Designing a nanobody against ribosomal protein uL10

The target is large ribosomal subunit protein uL10 from Zymomonas mobilis subsp. mobilis.

Target sequence: MERAQKVELVAGLKSAFAEAGVIVVTRNLGLTVAQSTVLRSKMREAGASFKVAKNKLTRIAVEGTPQAPLSDLLTGPTAIATSADPVAAAKVAVEFAKTNKKLEIVGAVMGTTLLDIAGVQALAELPSLDELRGKIVGLISAPATKIAQTIQAPAGQLARVFGAYAAKDAA

Starting nanobody binder, numbered sequentially: QLQLVESGGGLVQAGGSMRLSCAASRNSDYAYLGWHRQAPGKQRELVAKIVLGRIDYADSVKGRFTISRDNTKNTVYLQMNSLKVEDTAVYYCAAIEADPRQLYWGQGTQVTVSS

The two are predicted to dock like this:
């Protein structure tokens, strides 16, 4: 790979990382071309980017940035999933890994925070912003999420609010 | 910064019971509340979770463990019954606030189950 191509690849990684709400590191343990194509398609559908890059180039891209802890995850043949939504890339990766054990989730960085596999799995349990917005629009276009966040109610009270919306929707 | 402090761990004989507590430093809308554990040489794994009101358990603890929350005390509990040696681990409380979506972990509390 020529020096000019390496410079361009690093610049592309830096741009993607600057816009990312989450950077998920995965490892390919034997995915077929068809399986890899499905994974890339699911990432694209969720608004995420999936890119294979040499660990050395990725380390250069994060040097001196808040996302420098990502370097601790870069061992073996890795691929990087990023999304502006902090849930989207994690959710696709976790769901794909449930049905295909040849994709290994190494960890992630969210902001400056390094997440292990358990943290990535916890993050993936949440609805994405698009999923949450779809539910709210379907109810009455009320800003229910903003109201709950503004009130800062206990988790039980938040669950009652979402339950009320679900009951309306069911009726 | 949200702080999570676990307590209630210790030594217990197999077949015994123990209750863990996790105190949160503020009242908040939590989208995710969970208990995880890490045995020596293993990755941290889910034990129990509350996600937008829905409770789920790992298969290995169903029927023996119960997660609950006291909304008035900002405290999440894990009641552990019929404990087995395999339950020996450091137990961590985890939380994700609804906004901003940031993951927080407690420092962990050791649970040791002796035969």
């Amino acid at each position: 790979m020529e020096r000019a191509q390496k410079v361009e690849l690093v610049a592309g990684l830096k741009s993607a990382f600057a816009e990312a709400g989450v950077i998920v590191v995965t490892r390919n343990l034997g995915l077929t071309v068809a399986q890899s194509t499905v994974l890339r398609s699911k990432m694209r559908e969720a608004g995420a980017s999936f890119k294979v890059a040499k660990n050395k180039l990725t380390r250069i891209a994060v040097e001196g940035t808040p996302q420098a802890p990502l370097s601790d995850l870069l061992t073996g043949p890795t691929a990087i999933a990023t999304s502006a939504d902090p849930v989207a890339a994690a959710k696709v990766a976790v769901e794909f890994a449930k049905t295909n054990k040849k994709l290994e989730i190494v960890g992630a960085v969210m902001g400056t925070t390094l997440l292990d596999i358990a943290g990535v799995q916890a993050l993936a349990e949440l609805p994405s912003l698009d999923e949450l917005r779809g539910k709210i629009v379907g109810l009455i276009s009320a800003p229910a999420t903003k109201i709950a966040q503004t009130i800062q109610a206990p988790a039980g009270q938040l669950a009652r609010v979402f339950g009320a919306y679900a009951a309306k929707d069911a009726a | 910064q949200l702080q999570l402090v676990e307590s209630g761990g210790g030594l217990v004989q197999a077949g015994g019971s123990m209750r863990l507590s996790c105190a949160a430093s503020r009242n908040s809308d939590y989208a995710y509340l969970g208990w995880h554990r890490q045995a020596p040489g293993k990755q941290r794994e889910l034990v129990a979770k509350i996600v937008l009101g829905r409770i789920d358990y790992a298969d290995s603890v169903k029927g023996r463990f119960t997660i609950s929350r006291d909304n008035t005390k900002n405290t999440v509990y894990l009641q552990m019954n019929s404990l087995k040696v395999e339950d020996t681990a450091v137990y961590y409380c985890a939380a994700i606030e609804a906004d901003p979506r940031q993951l927080y972990w407690g420092q962990g509390t050791q649970v040791t189950v002796s035969s």

All structures and binding effects described here are computed predictions, and none is measured.

In trial 1, what does Y32I+L52F+A98M, a substitution in each binding loop (CDR), do to the starting design?

Result: It ranks far lower, and the start remains the current lead. Originally, Y32 rests against target A122 and E125, and L52 against target P127. The variant has no reliable placement, so contacts cannot explain the drop.

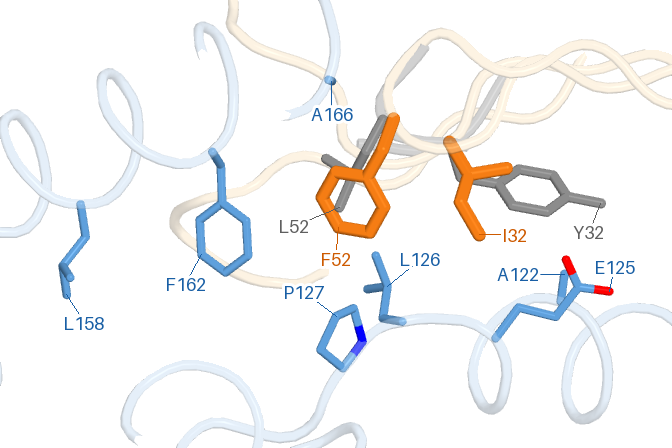
L52F and Y32I are shown with target A122, E125 and P127, with old side chains gray, new ones orange and target residues blue. Dashes in these pictures mark polar contacts in a single prediction; the discussion ignores those that don't recur across predictions.

How does trial 2 fare with N27L+D29M+L52V in CDR1 and CDR2?

Result: Predicted affinity falls. Previously unengaged positions find hydrophobic partners, L27 meeting target F162 and M29 meeting target I136 and I140. But the binder shifts, V52 trades target P127 for K135, and A31 leaves target L126, losses that may outweigh the gains.

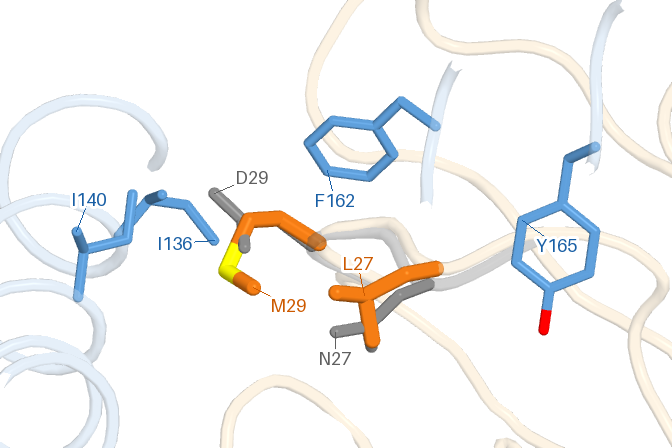
D29M and N27L appear with target I136, I140 and F162.

What follows from R101I+Q102R in CDR3, in trial 3?

Result: Predicted affinity rises, and this becomes the current lead. R101 touched target V87 and hydrogen-bonded to the target's P127 backbone; I101 instead nestles against target P86, M110 and L126. R102 loses glutamine's hydrogen bond to target T113. Hydrophobic packing plausibly repays the lost bonds, though neither substitution is tested alone.

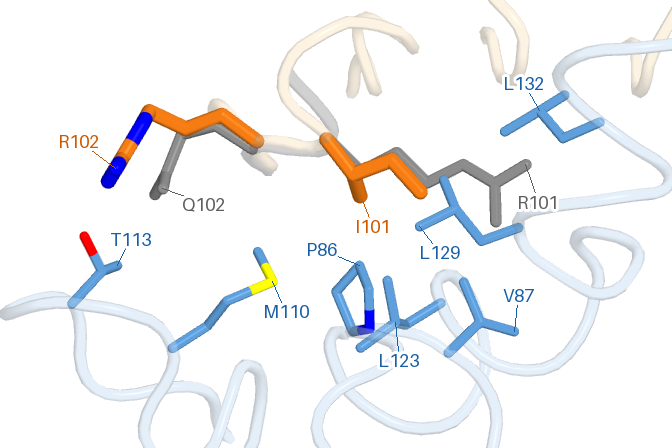
R101I and Q102R are drawn with target P86, V87, M110 and T113.

Where does D99Y+I101Y+L103F, adding aromatic rings to CDR3, place trial 4?

Result: It ranks slightly higher and is carried forward. Y101 lies against target P86, V87, L126 and Y165 and restores the P127 backbone bond, combining a nonpolar ring with a polar tip. F103 keeps leucine's contacts with target L115 and G119 and adds A122. Y99 reaches target A164, whereas aspartate had no steady partner.

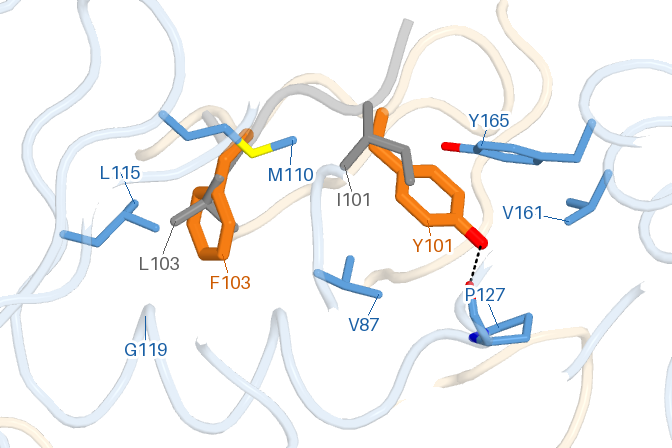
I101Y and L103F are shown with target V87, L115, G119 and P127.

What does trial 5 make of L52Y+A98S+F103L in CDR2 and CDR3?

Result: The variant is inferior by the score. Y52 retains target P127 and adds Q157 and V161, while S98 meets target R160. However, L103 no longer reaches target A122, and binder V51 leaves target E125, which may matter more.

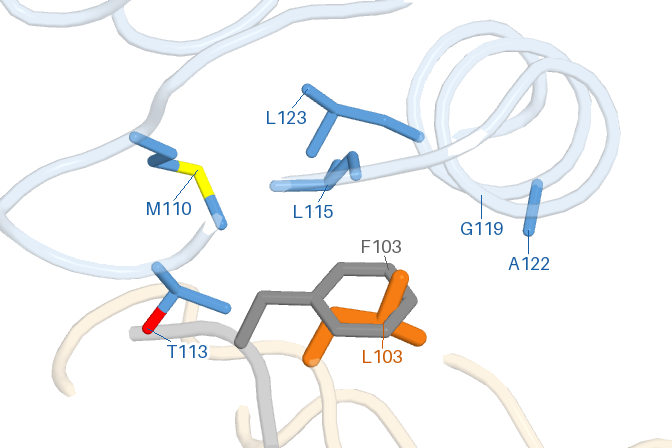
F103L appears with target L115, G119 and A122.

What happens in trial 6 with Y30T+Y101F+F103Y in CDR1 and CDR3?

Result: Predicted affinity falls sharply. Without the hydroxyl, F101 loses the bond to target P127, although both new rings find additional packing. In the shifted pose, position 30 loses its backbone bond to target Q157, and binder D29 its salt bridge to target R160. These polar losses may be responsible.

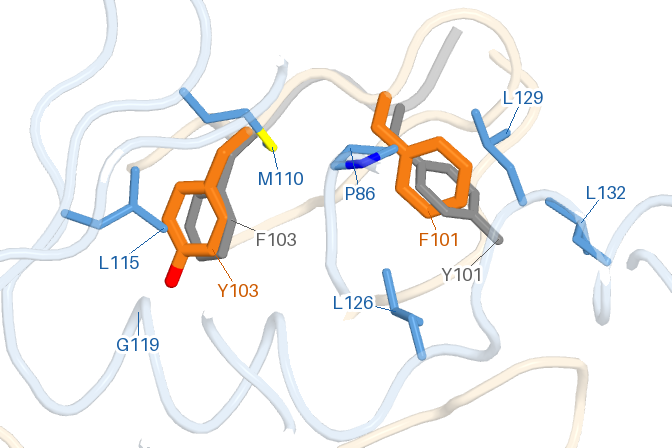
Y101F and F103Y are drawn with target P86, M110, L115 and L126.

How does D29Q+Y32W+R54Y, in CDR1 and CDR2, compare in trial 7?

Result: It is slightly superior by the score and becomes the current lead. W32 keeps tyrosine's contact with target A122 and adds a hydrogen bond to E125, a good partner for an indole NH. That may offset Q29 giving up the salt bridge to target R160. Position 54, once grazing target E125, now has no steady partner.

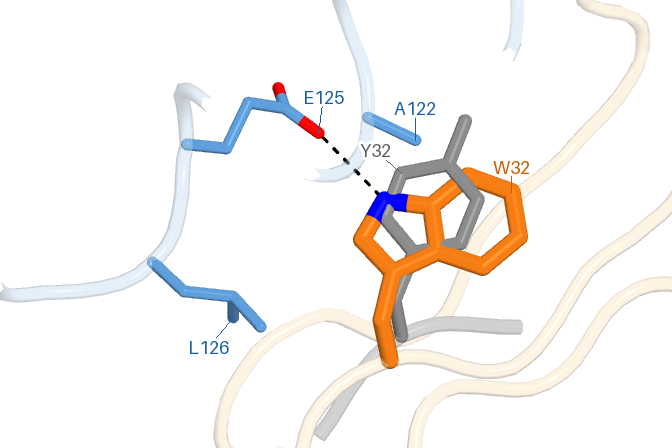
Y32W is shown with target A122, E125 and L126.

What comes of Q29D+Y101I+F103L, which restores earlier CDR1 and CDR3 residues, in trial 8?

Result: Predicted affinity is much lower. D29 does not recover its salt bridge, I101 cannot donate tyrosine's bond to target P127, and L103 keeps target G119 but loses T113, L115 and A122. Binder W32 also loses its bond to target E125, suggesting a wider disturbance.

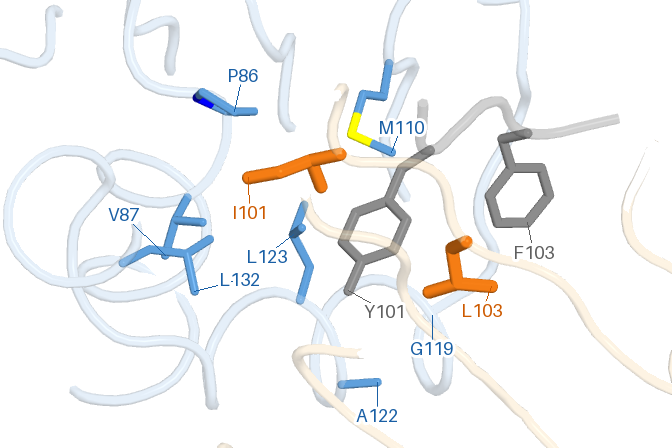
Y101I and F103L appear with target P86, M110, G119 and A122.

How do the hydrophobic substitutions A31V+I96M+Y101V, in CDR1 and CDR3, fare in trial 9?

Result: The design ranks far lower. M96 preserves isoleucine's contacts with target A122, L123 and L126, and V31 adds target F162. V101, however, exchanges tyrosine's partners for target M110 and L123, and framework R44 loses its salt bridge to target D116. Valine may be too short to hold CDR3 in place.

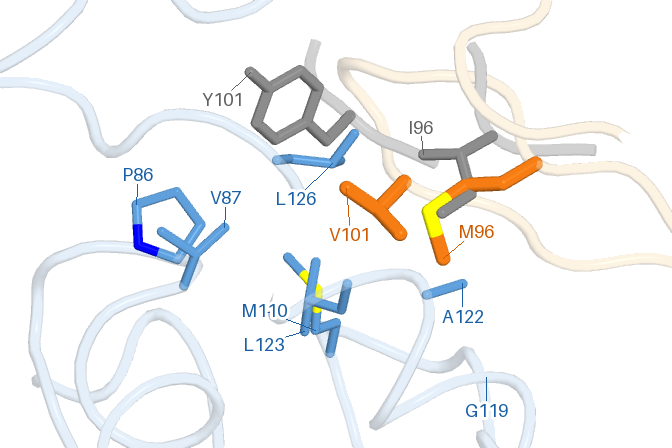
Y101V and I96M are drawn with target M110, A122, L123 and L126.

What about W32Y+Y101L+F103L, in the same loops, in trial 10?

Result: Predicted affinity falls steeply. Y32 touches target E125 without tryptophan's hydrogen bond. The leucines retain some nonpolar packing, but the bonds to target P127 and T113 disappear. Hydrophobic character alone seems insufficient here.

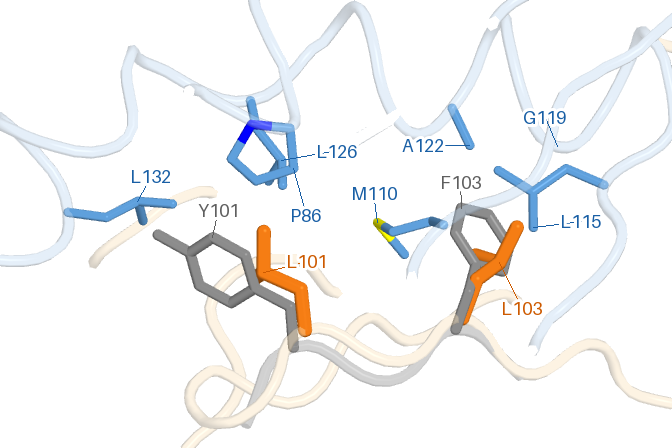
Y101L and F103L are shown with target P86, L115, G119 and L126.

Where does trial 11 land with W32V+G53W+Y101V, spanning all three loops?

Result: It is far inferior by the score. Valine side chains cannot make the former bonds to target E125 and P127, and tryptophan adds bulk where glycine skimmed target A166 and A170. Either could hurt, but the modelled complex is too uncertain to tell.

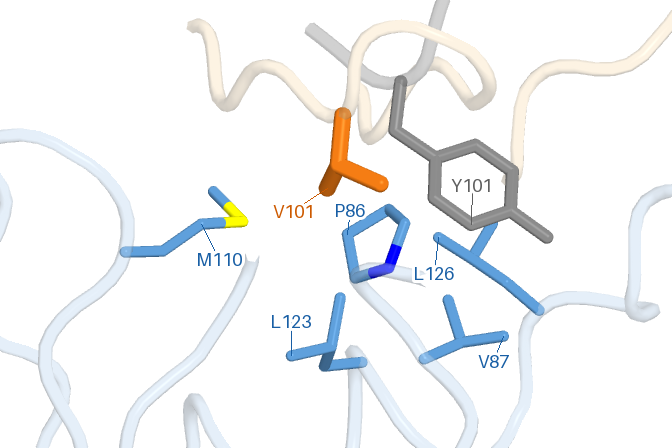
Y101V appears with target P86, V87 and L126.

What does enlarging a residue in each loop, A31L+G53H+I96Y, do in trial 12?

Result: The variant ranks much lower, without a dependable binding arrangement. In the current lead, A31 and I96 both adjoin target L126, so crowding is a possible cause.

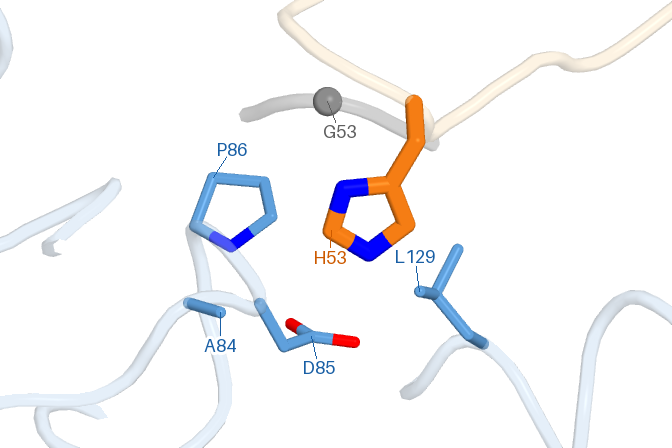
G53H is drawn with target A84, D85, P86 and L129.

How does Q29N+V51H, in CDR1 and CDR2, compare in trial 13?

Result: Predicted affinity is essentially unchanged, and the current lead stays. H51 keeps valine's contact with target E125 and bonds to its backbone, while N29 settles against target A164. Binder F103 slips off target A122, perhaps cancelling those gains.

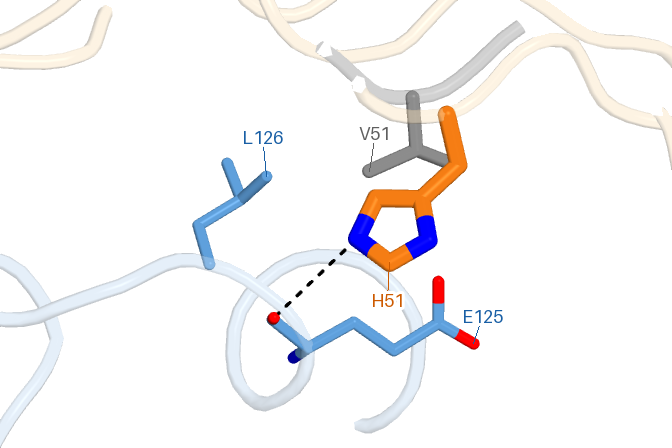
V51H is shown with target E125 and L126.

What follows from A31M+W32L+F103Y, in CDR1 and CDR3, in trial 14?

Result: Predicted affinity is far lower, and no trustworthy pose emerges. The replaced residues all engaged the target's stretch from T113 to L126. Leucine cannot supply tryptophan's bond to target E125, but its share of the drop is unknown.

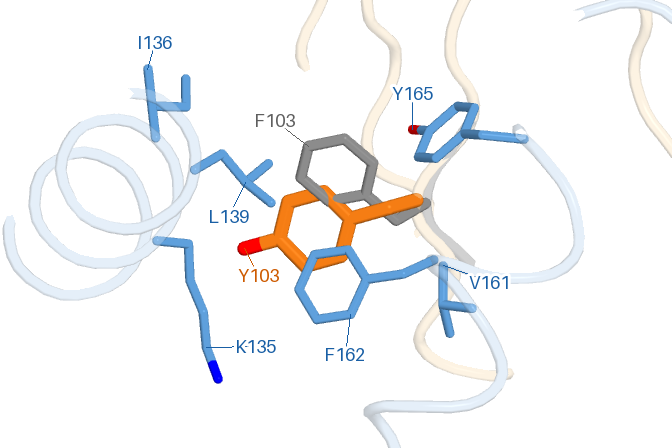
F103Y appears with target I136, L139, F162 and Y165.

How does trial 15 fare with Q29L+Y30M+G53N in CDR1 and CDR2?

Result: It ranks lower. L29 finds target Y165 and K168, where glutamine made only glancing contacts nearby, but M30 and N53 have no steady partners. The shifted pose brings binder E97 near target D169, and their negative charges may repel.

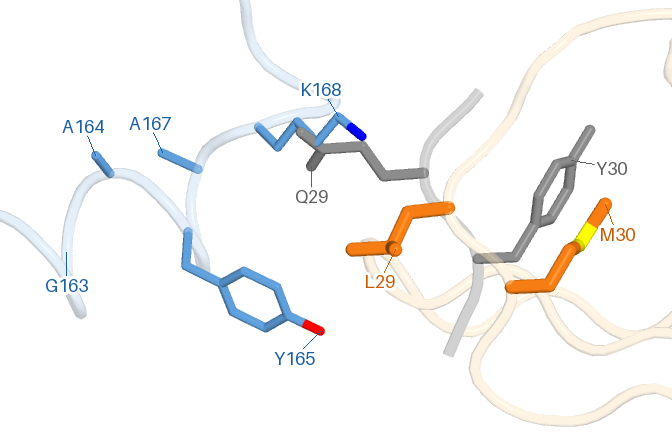
Q29L and Y30M are drawn with target A164, Y165 and K168.

What does V51R+G53F+Y99T, in CDR2 and CDR3, bring in trial 16?

Result: The design is greatly inferior by the score. Arginine could in principle pair with valine's neighbour, target E125, while threonine removes the ring lying on target G156, A159 and R160. With the binder's placement unresolved, contacts offer no explanation.

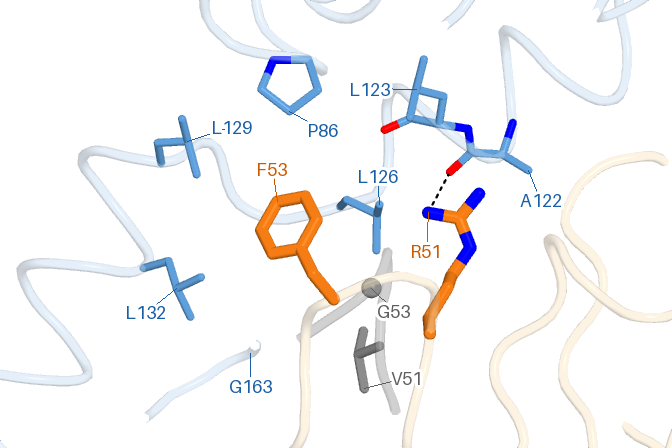
G53F and V51R are shown with target A122, L123, L126 and L129.

What do methionines in CDR2 and CDR3, G53M+Y99M, do in trial 17?

Result: The variant ranks about level and is not kept. The binder repositions, with M53 against target L139, A148, Q149 and Q152, and M99 trading tyrosine's partners for target L132. The new packing may roughly balance the old.

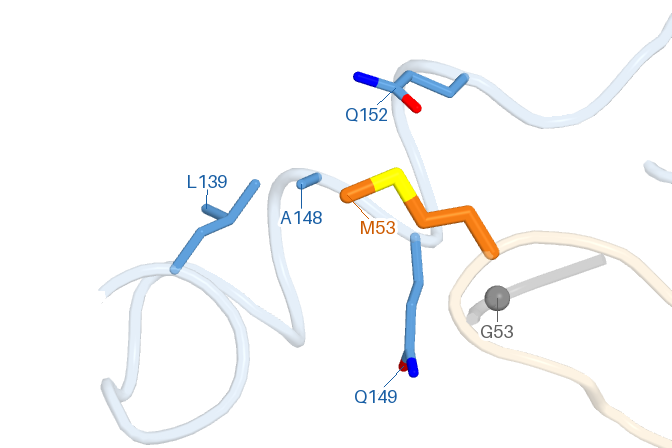
G53M appears with target L139, A148, Q149 and Q152.

The best design overall comes from trial 7. It carries D29Q+Y32W+R54Y+D99Y+R101Y+Q102R+L103F, ranks far higher than the start and has a confidently predicted interface.

Final sequence: QLQLVESGGGLVQAGGSMRLSCAASRNSQYAWLGWHRQAPGKQRELVAKIVLGYIDYADSVKGRFTISRDNTKNTVYLQMNSLKVEDTAVYYCAAIEAYPYRFYWGQGTQVTVSS

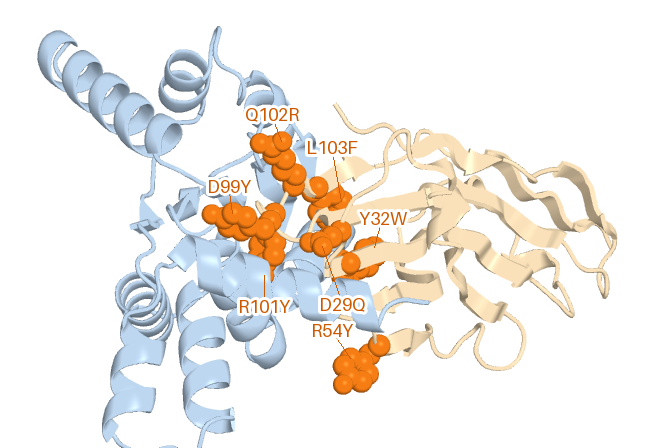
The final complex shows the target in pale blue and the binder in pale orange, with side chains differing from the start as orange spheres.

What, then, does this target want from a binder? The predictions favor aromatic residues that combine packing with hydrogen bonding. Binder Y101 covers target P86, V87 and L126 and bonds to the P127 backbone. Binder F103 lies over target L115, G119 and A122, its backbone bonding to T113. Binder W32 rests on target A122 and bonds to E125. Because substitutions come in groups, these individual preferences are inferences.

Around this core, the favored design keeps small A31 and aliphatic I96 against target L126, and L52 against target P127, F162 and A166. Positively charged binder R44 and K49 pair with target D116 and E125, respectively. Binder positions 29, 51 and 99 appear to tolerate some variation.

The predictions disfavor the tested combinations that replace Y101 or F103, put an aliphatic residue at 32, enlarge 31, or place a ring at 53, where flexible methionine is tolerated. Extra contacts elsewhere do not reliably raise predicted affinity, especially when the core's hydrogen bonds are lost.